# Editing a nanobody against a Rhizomicrobium DUF2171 protein

Target, a DUF2171 domain-containing protein from Rhizomicrobium: MAPVLRIEAGDDVFVDDSEQIVGHVRRANLREVFIFIEEHGDFVLPRSAVKSAVNSQVVLYCGKLPLRMRASIGHLHGEAYDWDTH

Starting nanobody: QVQLVESGGGLVQAGGSLRLSCGASGTTLSTISVGWYRQASGKQRELVASINTKGRPFYADSVKGRFTISRDNAKNTVYLQMNSLKPEDTAVYYCKAYTDINFNTSYYWGQGTQVTVSS

Structure prediction before any mutation:
């Protein structure tokens, strides 16, 4: 049987369009994942926003992130936000 | 307060090896989450490798199989063993760490150490 995905406190958080760490997991339950992002605080996401969770590395679907979280990711990546220009 | 100091950089010929160290000072930590980043001239800083609080590593595709991150908690130090170095590995290497004490998260960067790989 395939193992159940484990998402635990301290896991590094990535987004599927980058190899950059954007934050880390505070905790997770069966429905939600609680993520901290530097300088922007805590976000709560449904588990359906998680693309993969392997080797204590959680990868998120960029397209399923709230607006404020996408803004934080752009800051951490050092890239201009799409909404700043379009 | 946590202070990070990188060491072990230098000039090395292609195919050679270096070991970088990131020592924490100013406080004693039992566990830290640490990433190694590099910035080549004219490029953005990129994650190279990280080791989380549970000891699980991550490696960028460009360094997999060549670099190994490890941690010695007794010395409050993280190492980056860099083997089979290539000229494109030339960059300033920075360590970054964060602590999360009672939900008071702080992030720290070292000053960087230059790695130059010549042909």
């Amino acid at each position: 049987m395939a193992p159940v995905l484990r998402i635990e406190a301290g896991d590094d958080v990535f987004v599927d369009d980058s190899e950059q760490i954007v934050g880390h997991v505070r905790r997770a339950n069966l429905r939600e994942v609680f993520i901290f992002i530097e300088e922007h605080g805590d976000f709560v996401l449904p588990r359906s926003a998680v693309k993969s969770a392997v080797n204590s590395q959680v990868v998120l679907y960029c397209g399923k992130l709230p607006l404020r979280m996408r803004a934080s990711i752009g800051h951490l990546h050092g890239e201009a936000y799409d909404w700043d220009t379009h | 307060q946590v202070q990070l100091v990188e060491s072990g950089g230098g000039l090395v010929q292609a195919g050679g090896s270096l070991r970088l160290s990131c020592g924490a000072s100013g406080t004693t930590l039992s566990t830290i989450s640490v990433g190694w980043y590099r910035q080549a001239s004219g490029k953005q800083r990129e994650l190279v490798a990280s080791i989380n609080t549970k000891g699980r590593p991550f490696y960028a595709d460009s360094v997999k199989g060549r670099f190994t991150i490890s941690r010695d908690n007794a010395k409050n130090t993280v190492y980056l063993q860099m083997n089979s170095l290539k000229p494109e590995d030339t960059a300033v290497y920075y360590c970054k760490a964060y602590t999360d004490i009672n939900f008071n998260t702080s992030y720290y960067w070292g000053q960087g150490t230059q790695v130059t790989v010549s042909s």

The target site combines strand residues, including Asp12, Phe14, His24, Arg26 and Phe36, with loop residues such as Glu8, Glu19, Glu38, Asn55 and Ser56. Nothing here has been tested at the bench: all structures and binding effects are computed.

Edits are always to the nanobody, which is numbered sequentially rather than by an antibody scheme. Each step is compared with the parent, the best design so far.

## Step 1: N52I

Problem: Asn52 in CDR2 hydrogen-bonds to the backbone of target Ser56. What happens with isoleucine?

Solution: The edit is predicted to weaken binding and is dropped. The variant cannot be placed reliably, but isoleucine has no polar side-chain atoms, so losing that bond is a likely cause.

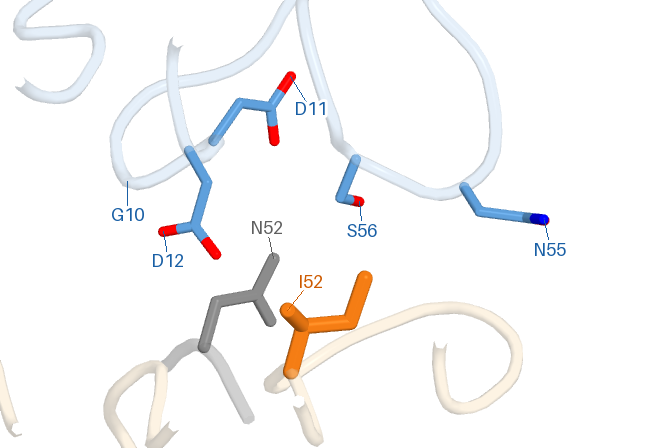
N52I near target Asp12, Asn55 and Ser56, with the old side chain gray, the new one orange and target residues blue. Each close-up shows one of several predicted models, with close polar atoms joined by dashes; the discussion ignores those that don't recur across predictions.

## Step 2: N52W

Problem: Can tryptophan take over from Asn52 against the target's Ser56 backbone?

Solution: Predicted binding weakens again, so Asn52 stays. The pose is uncertain. Tryptophan can donate a hydrogen bond, but its bulky ring probably cannot match the geometry of a small amide.

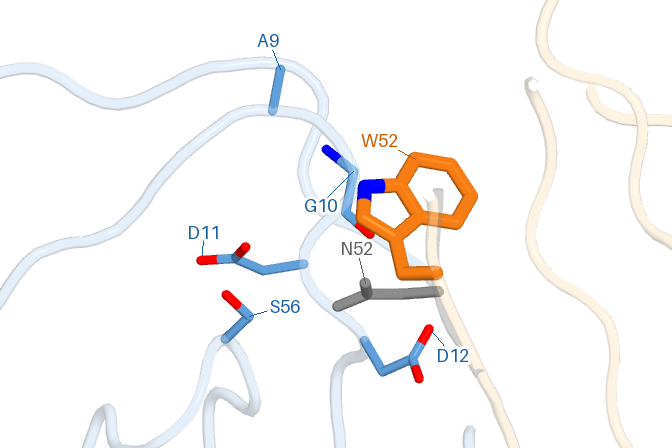
N52W, laid onto the parent's pose, near target Gly10, Asp12 and Ser56.

## Step 3: F58N/Y107K

Problem: Phe58 in CDR2 rests against target Phe14, Glu19 and Gln57, and Tyr107 in CDR3 against target Phe36 and Glu38. How do asparagine and lysine fare in their places?

Solution: The pair is predicted to weaken binding and is discarded, with no dependable pose. Each edit removes a ring from beside a target phenylalanine, so either could be responsible.

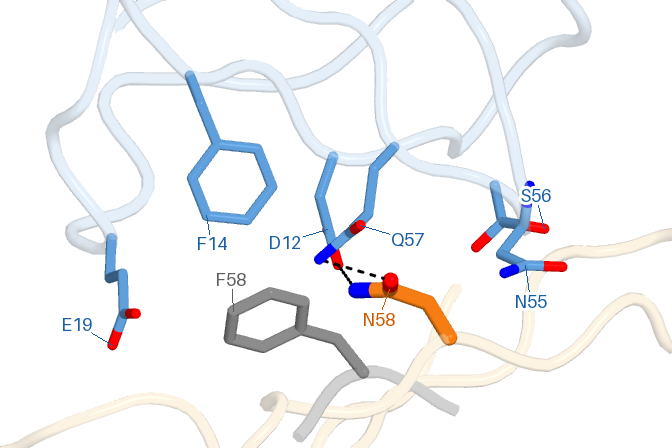
F58N with target Phe14, Glu19 and Gln57.

## Step 4: R56Q

Problem: Arg56 in CDR2 leans on target Asn55. What does neutral glutamine do?

Solution: It is predicted to strengthen binding, and this design becomes the parent. Gln56 touches the same residue, so the contacts do not explain the gain. Arginine has no salt bridge here, and its charge may be unnecessary.

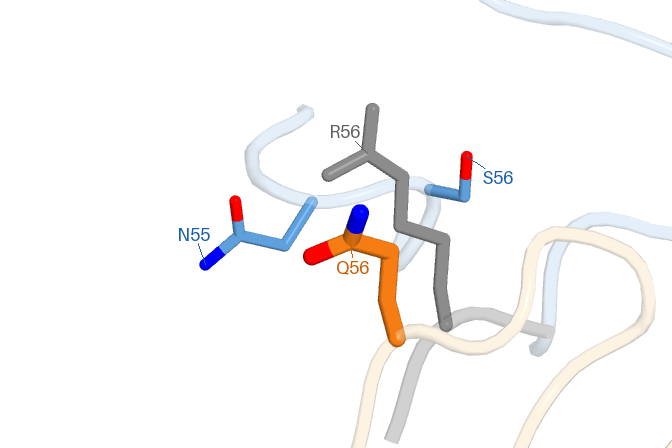
R56Q beside target Asn55 and Ser56.

## Step 5: F103Y

Problem: Phe103 in CDR3 hydrogen-bonds through its backbone to target Arg26. Does adding a ring hydroxyl matter?

Solution: Predicted binding is essentially unchanged, and the parent stands. Tyr103 keeps the bond and also lies against Arg26, while the nanobody's Tyr107 loses a hydrogen bond to target His24. These changes may cancel.

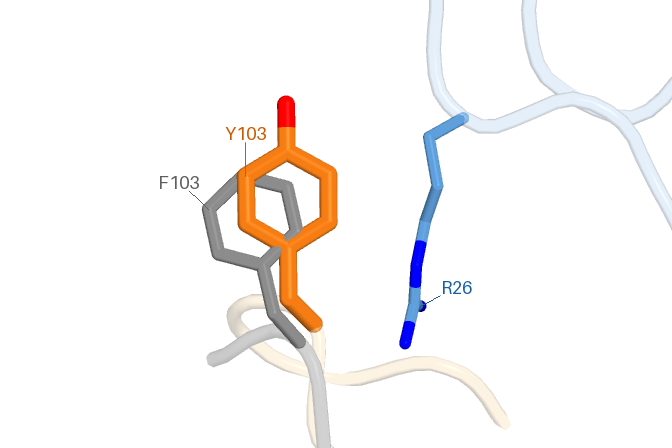
F103Y beside target Arg26.

## Step 6: Y98L

Problem: Tyr98 in CDR3 sits against target His24. Can leucine do that job?

Solution: A large weakening of binding is predicted, and Tyr98 is retained. No trustworthy pose emerges. A flat aromatic ring may fit against histidine better than a shorter, branched chain does.

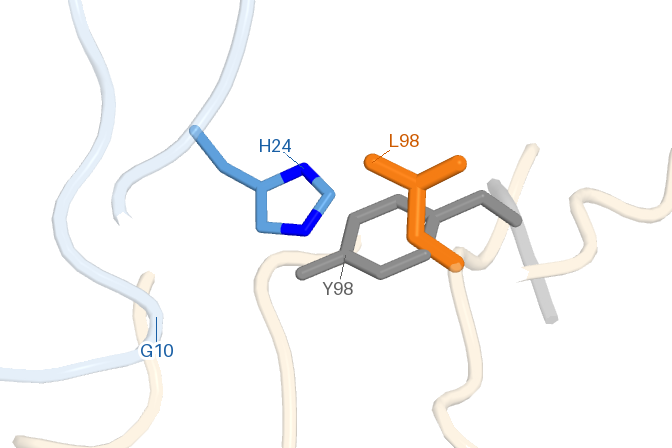
Y98L with target Gly10 and His24.

## Step 7: P57I

Problem: The backbone of Pro57 in CDR2 hydrogen-bonds to target Gln57. What follows from isoleucine here?

Solution: The model predicts weaker binding, so proline stays. The bond survives, but two others go: nanobody Ser33 to target Asp12, and nanobody Asn52 to the target's Asn55 backbone. Proline restricts its backbone and may help position neighbouring residues.

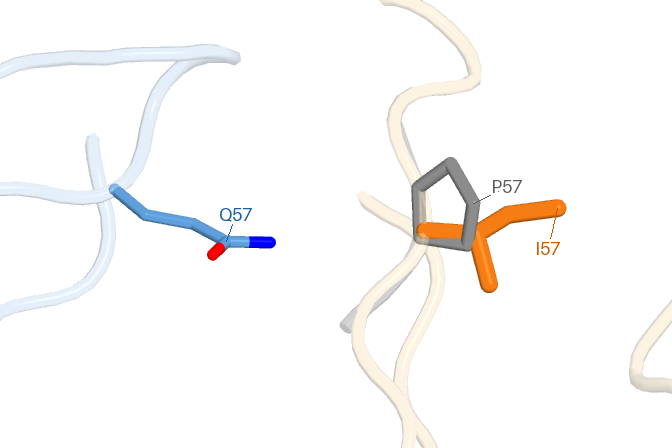
P57I beside target Gln57.

## Step 8: D100S

Problem: Asp100 in CDR3 forms a salt bridge with target Arg26 and a hydrogen bond with target His24. How does serine compare?

Solution: It is predicted to weaken binding sharply and is set aside. The pose is unreliable, but a short, neutral serine cannot form the salt bridge, which suggests the charge matters.

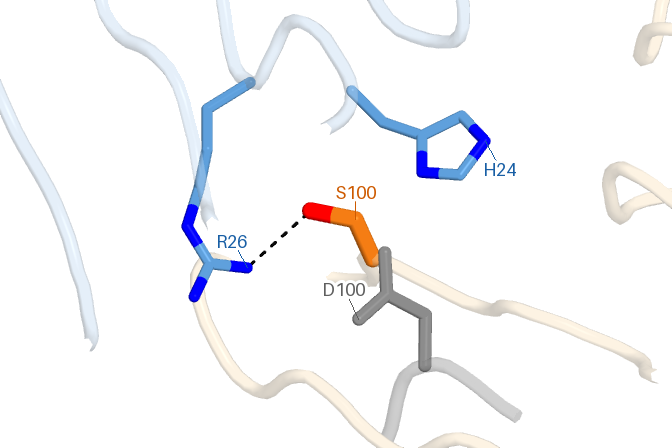
D100S with target His24 and Arg26.

## Step 9: K54Y

Problem: Lys54 in CDR2 makes a salt bridge with target Glu8. What if it becomes tyrosine?

Solution: Binding is predicted to be much weaker, and Lys54 remains. The model settles on no convincing pose. A rigid, uncharged ring probably suits this acidic patch less than a flexible, positive side chain.

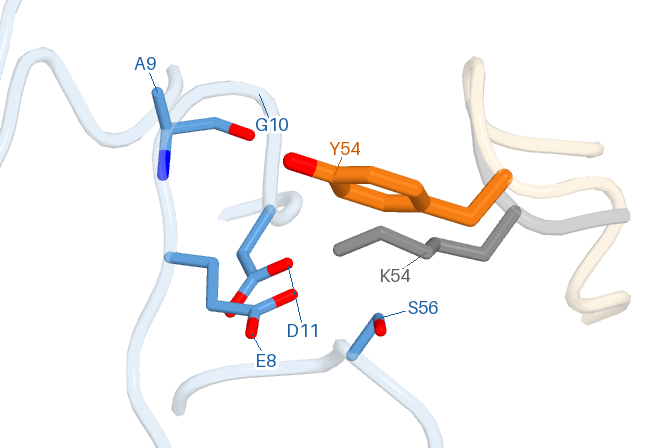
K54Y, laid onto the parent's pose, near target Glu8, Asp11 and Ser56.

## Step 10: Q56H/F103Y

Problem: Gln56 touches target Asn55, and the Phe103 backbone bonds to target Arg26. What do histidine and tyrosine do together?

Solution: The pair is predicted to strengthen binding, and both edits enter the parent. His56 still meets Asn55, while Tyr103 adds contact with Arg26 and Tyr107 again loses its bond to target His24. F103Y alone was neutral in step 5, which points to His56 or to the combination. The contacts do not show why.

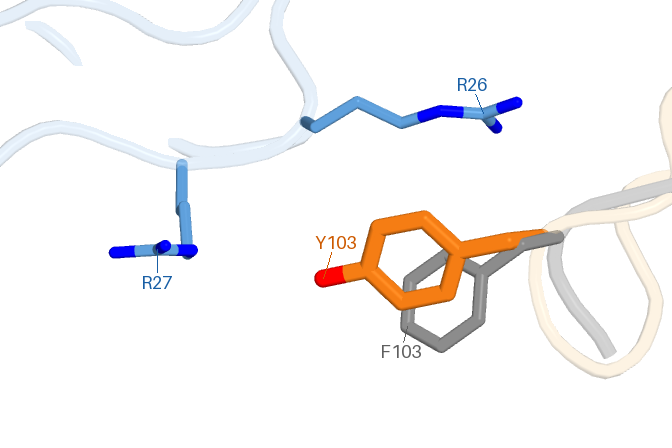
F103Y with target Arg26 and Arg27.

## Step 11: Y98E

Problem: Tyr98 still lies against target His24. Would glutamate suit that histidine?

Solution: The edit is predicted to weaken binding greatly and is not kept. Glu98 touches and hydrogen-bonds to His24, and nanobody His56 gains contact with target Ser56, but Ser33 and Asn52 lose their bonds to target Asp12 and Asn55. A new hydrogen bond apparently cannot replace the ring.

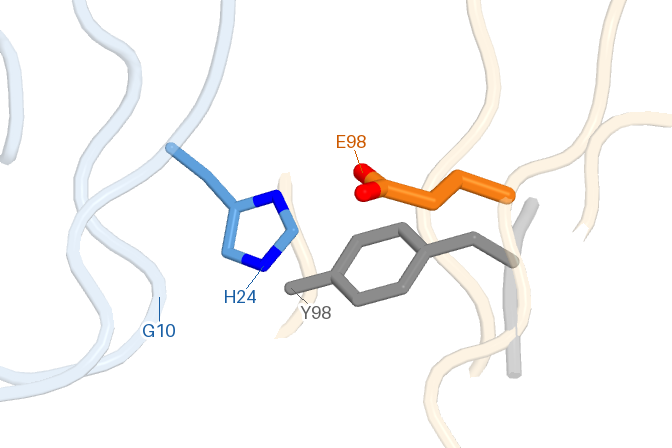
Y98E with target Gly10 and His24.

## Step 12: Y107R

Problem: Tyr107 lies across target Phe36 and Glu38. What does arginine bring?

Solution: Predicted binding weakens markedly, leaving the parent as it is. There is no credible pose to inspect. Arginine could in principle pair with Glu38, but the nanobody's Lys96 already does, and the ring against Phe36 may matter more.

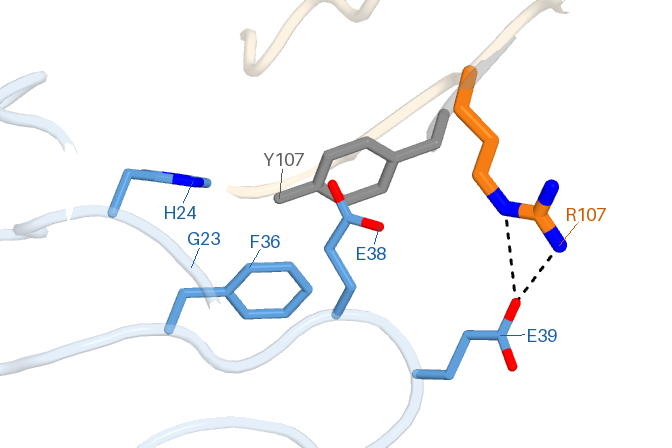
Y107R with target His24, Phe36 and Glu38.

## Step 13: S50N

Problem: Ser50 in CDR2 only grazes target Asp12 and Ile21. What changes with asparagine?

Solution: This edit is predicted to strengthen binding and is carried forward. Asn50 hydrogen-bonds to Asp12 and fits against Ile21, while nanobody Thr53 gains contact with target Gly10. The longer side chain seems to span a gap that serine leaves open.

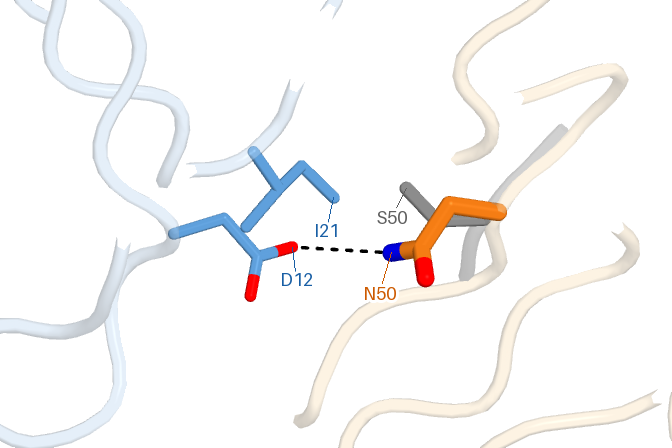
S50N with target Asp12 and Ile21.

## Step 14: P57I/T105V

Problem: Pro57 bonds through its backbone to target Gln57. Thr105 in CDR3 touches target His24 and Phe36 and hydrogen-bonds to Arg26. How do isoleucine and valine perform together?

Solution: Predicted binding stays about level, and neither edit is adopted. Val105 keeps the His24 and Phe36 contacts but loses the Arg26 bond. Ile57 adds a backbone bond to target Asn55, and nanobody Leu47, Asn52 and Lys54 gain polar links to target Gln20, Ser56 and Asp11, respectively.

Meanwhile, Ser33 and Asn50 lose their bonds to target Asp12, and Asn52 its bond to Asn55. Gains and losses may balance. Valine might offset the cost of P57I seen in step 7, but the parent has changed since then.

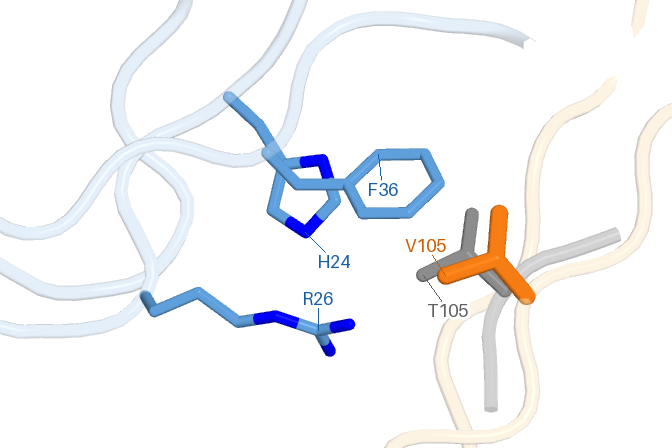
T105V with target His24, Arg26 and Phe36.

## Step 15: F58I/Y98K

Problem: Phe58 contacts target Phe14 and Glu19, and Tyr98 contacts target His24. What is the effect of isoleucine and lysine, respectively?

Solution: Together they are predicted to weaken binding severely, and both are dropped. The pose is unresolved. Earlier results make the loss of Tyr98 a plausible cause, but the share due to F58I is unknown.

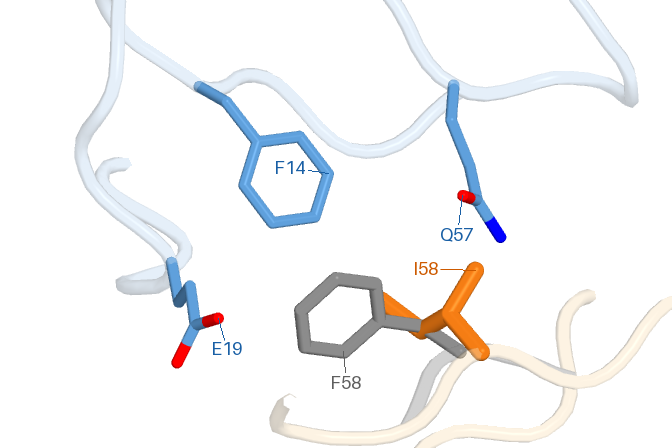
F58I with target Phe14, Glu19 and Gln57.

## Step 16: Y98L

Problem: The parent now carries His56, Tyr103 and Asn50. In this setting, how does leucine compare with Tyr98 against target His24?

Solution: It is predicted to weaken binding, though less steeply than in step 6, and tyrosine stays. Leu98 does reach His24, but nanobody Thr53 loses contact with target Gly10. Merely touching the histidine seems insufficient.

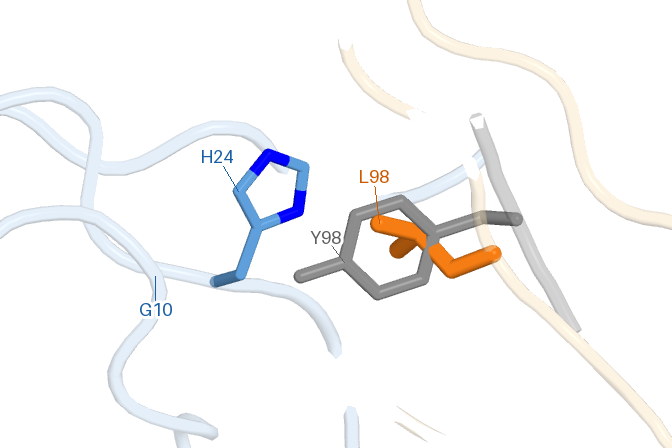
Y98L with target Gly10 and His24.

## The resulting design

The best design comes from step 13 and carries S50N/R56H/F103Y. It is predicted to bind far more strongly than the starting nanobody, with moderate confidence in the modelled interface.

Final sequence: QVQLVESGGGLVQAGGSLRLSCGASGTTLSTISVGWYRQASGKQRELVANINTKGHPFYADSVKGRFTISRDNAKNTVYLQMNSLKPEDTAVYYCKAYTDINYNTSYYWGQGTQVTVSS

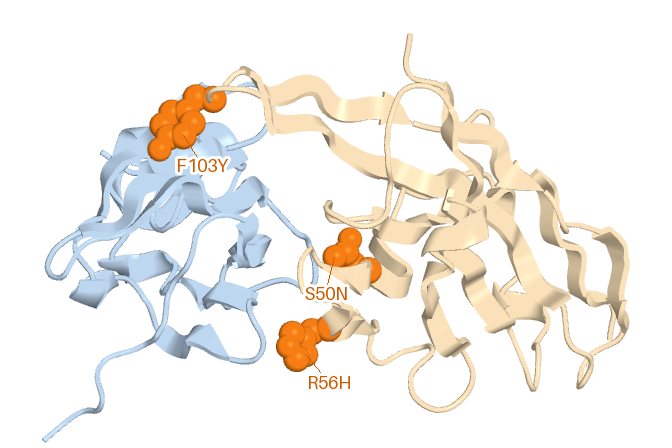
The final complex, with the target pale blue, the nanobody pale orange and side chains that differ from the start as orange spheres.

## What this target wants from a binder

The predictions favor two complementary charges: nanobody Lys54 facing target Glu8, and nanobody Asp100 facing target Arg26. They also favor tyrosine at 98 against target His24, and at 107 against target Phe36 and Glu38. Phe58 beside target Phe14 looks worth keeping, although it was never changed alone.

In CDR2, the predictions favor small amides: Asn50 for target Asp12, and Asn52 for the target's backbone at Asn55 and Ser56. Against target Asn55, glutamine at 56 does better than arginine, and histidine, paired with Tyr103, does better still. Proline is the safer choice at 57.

The predictions argue against neutralizing either charge, putting a large or nonpolar side chain at 52, or trading the rings at 98 and 107 for non-aromatic side chains, even ones that offer a new polar contact.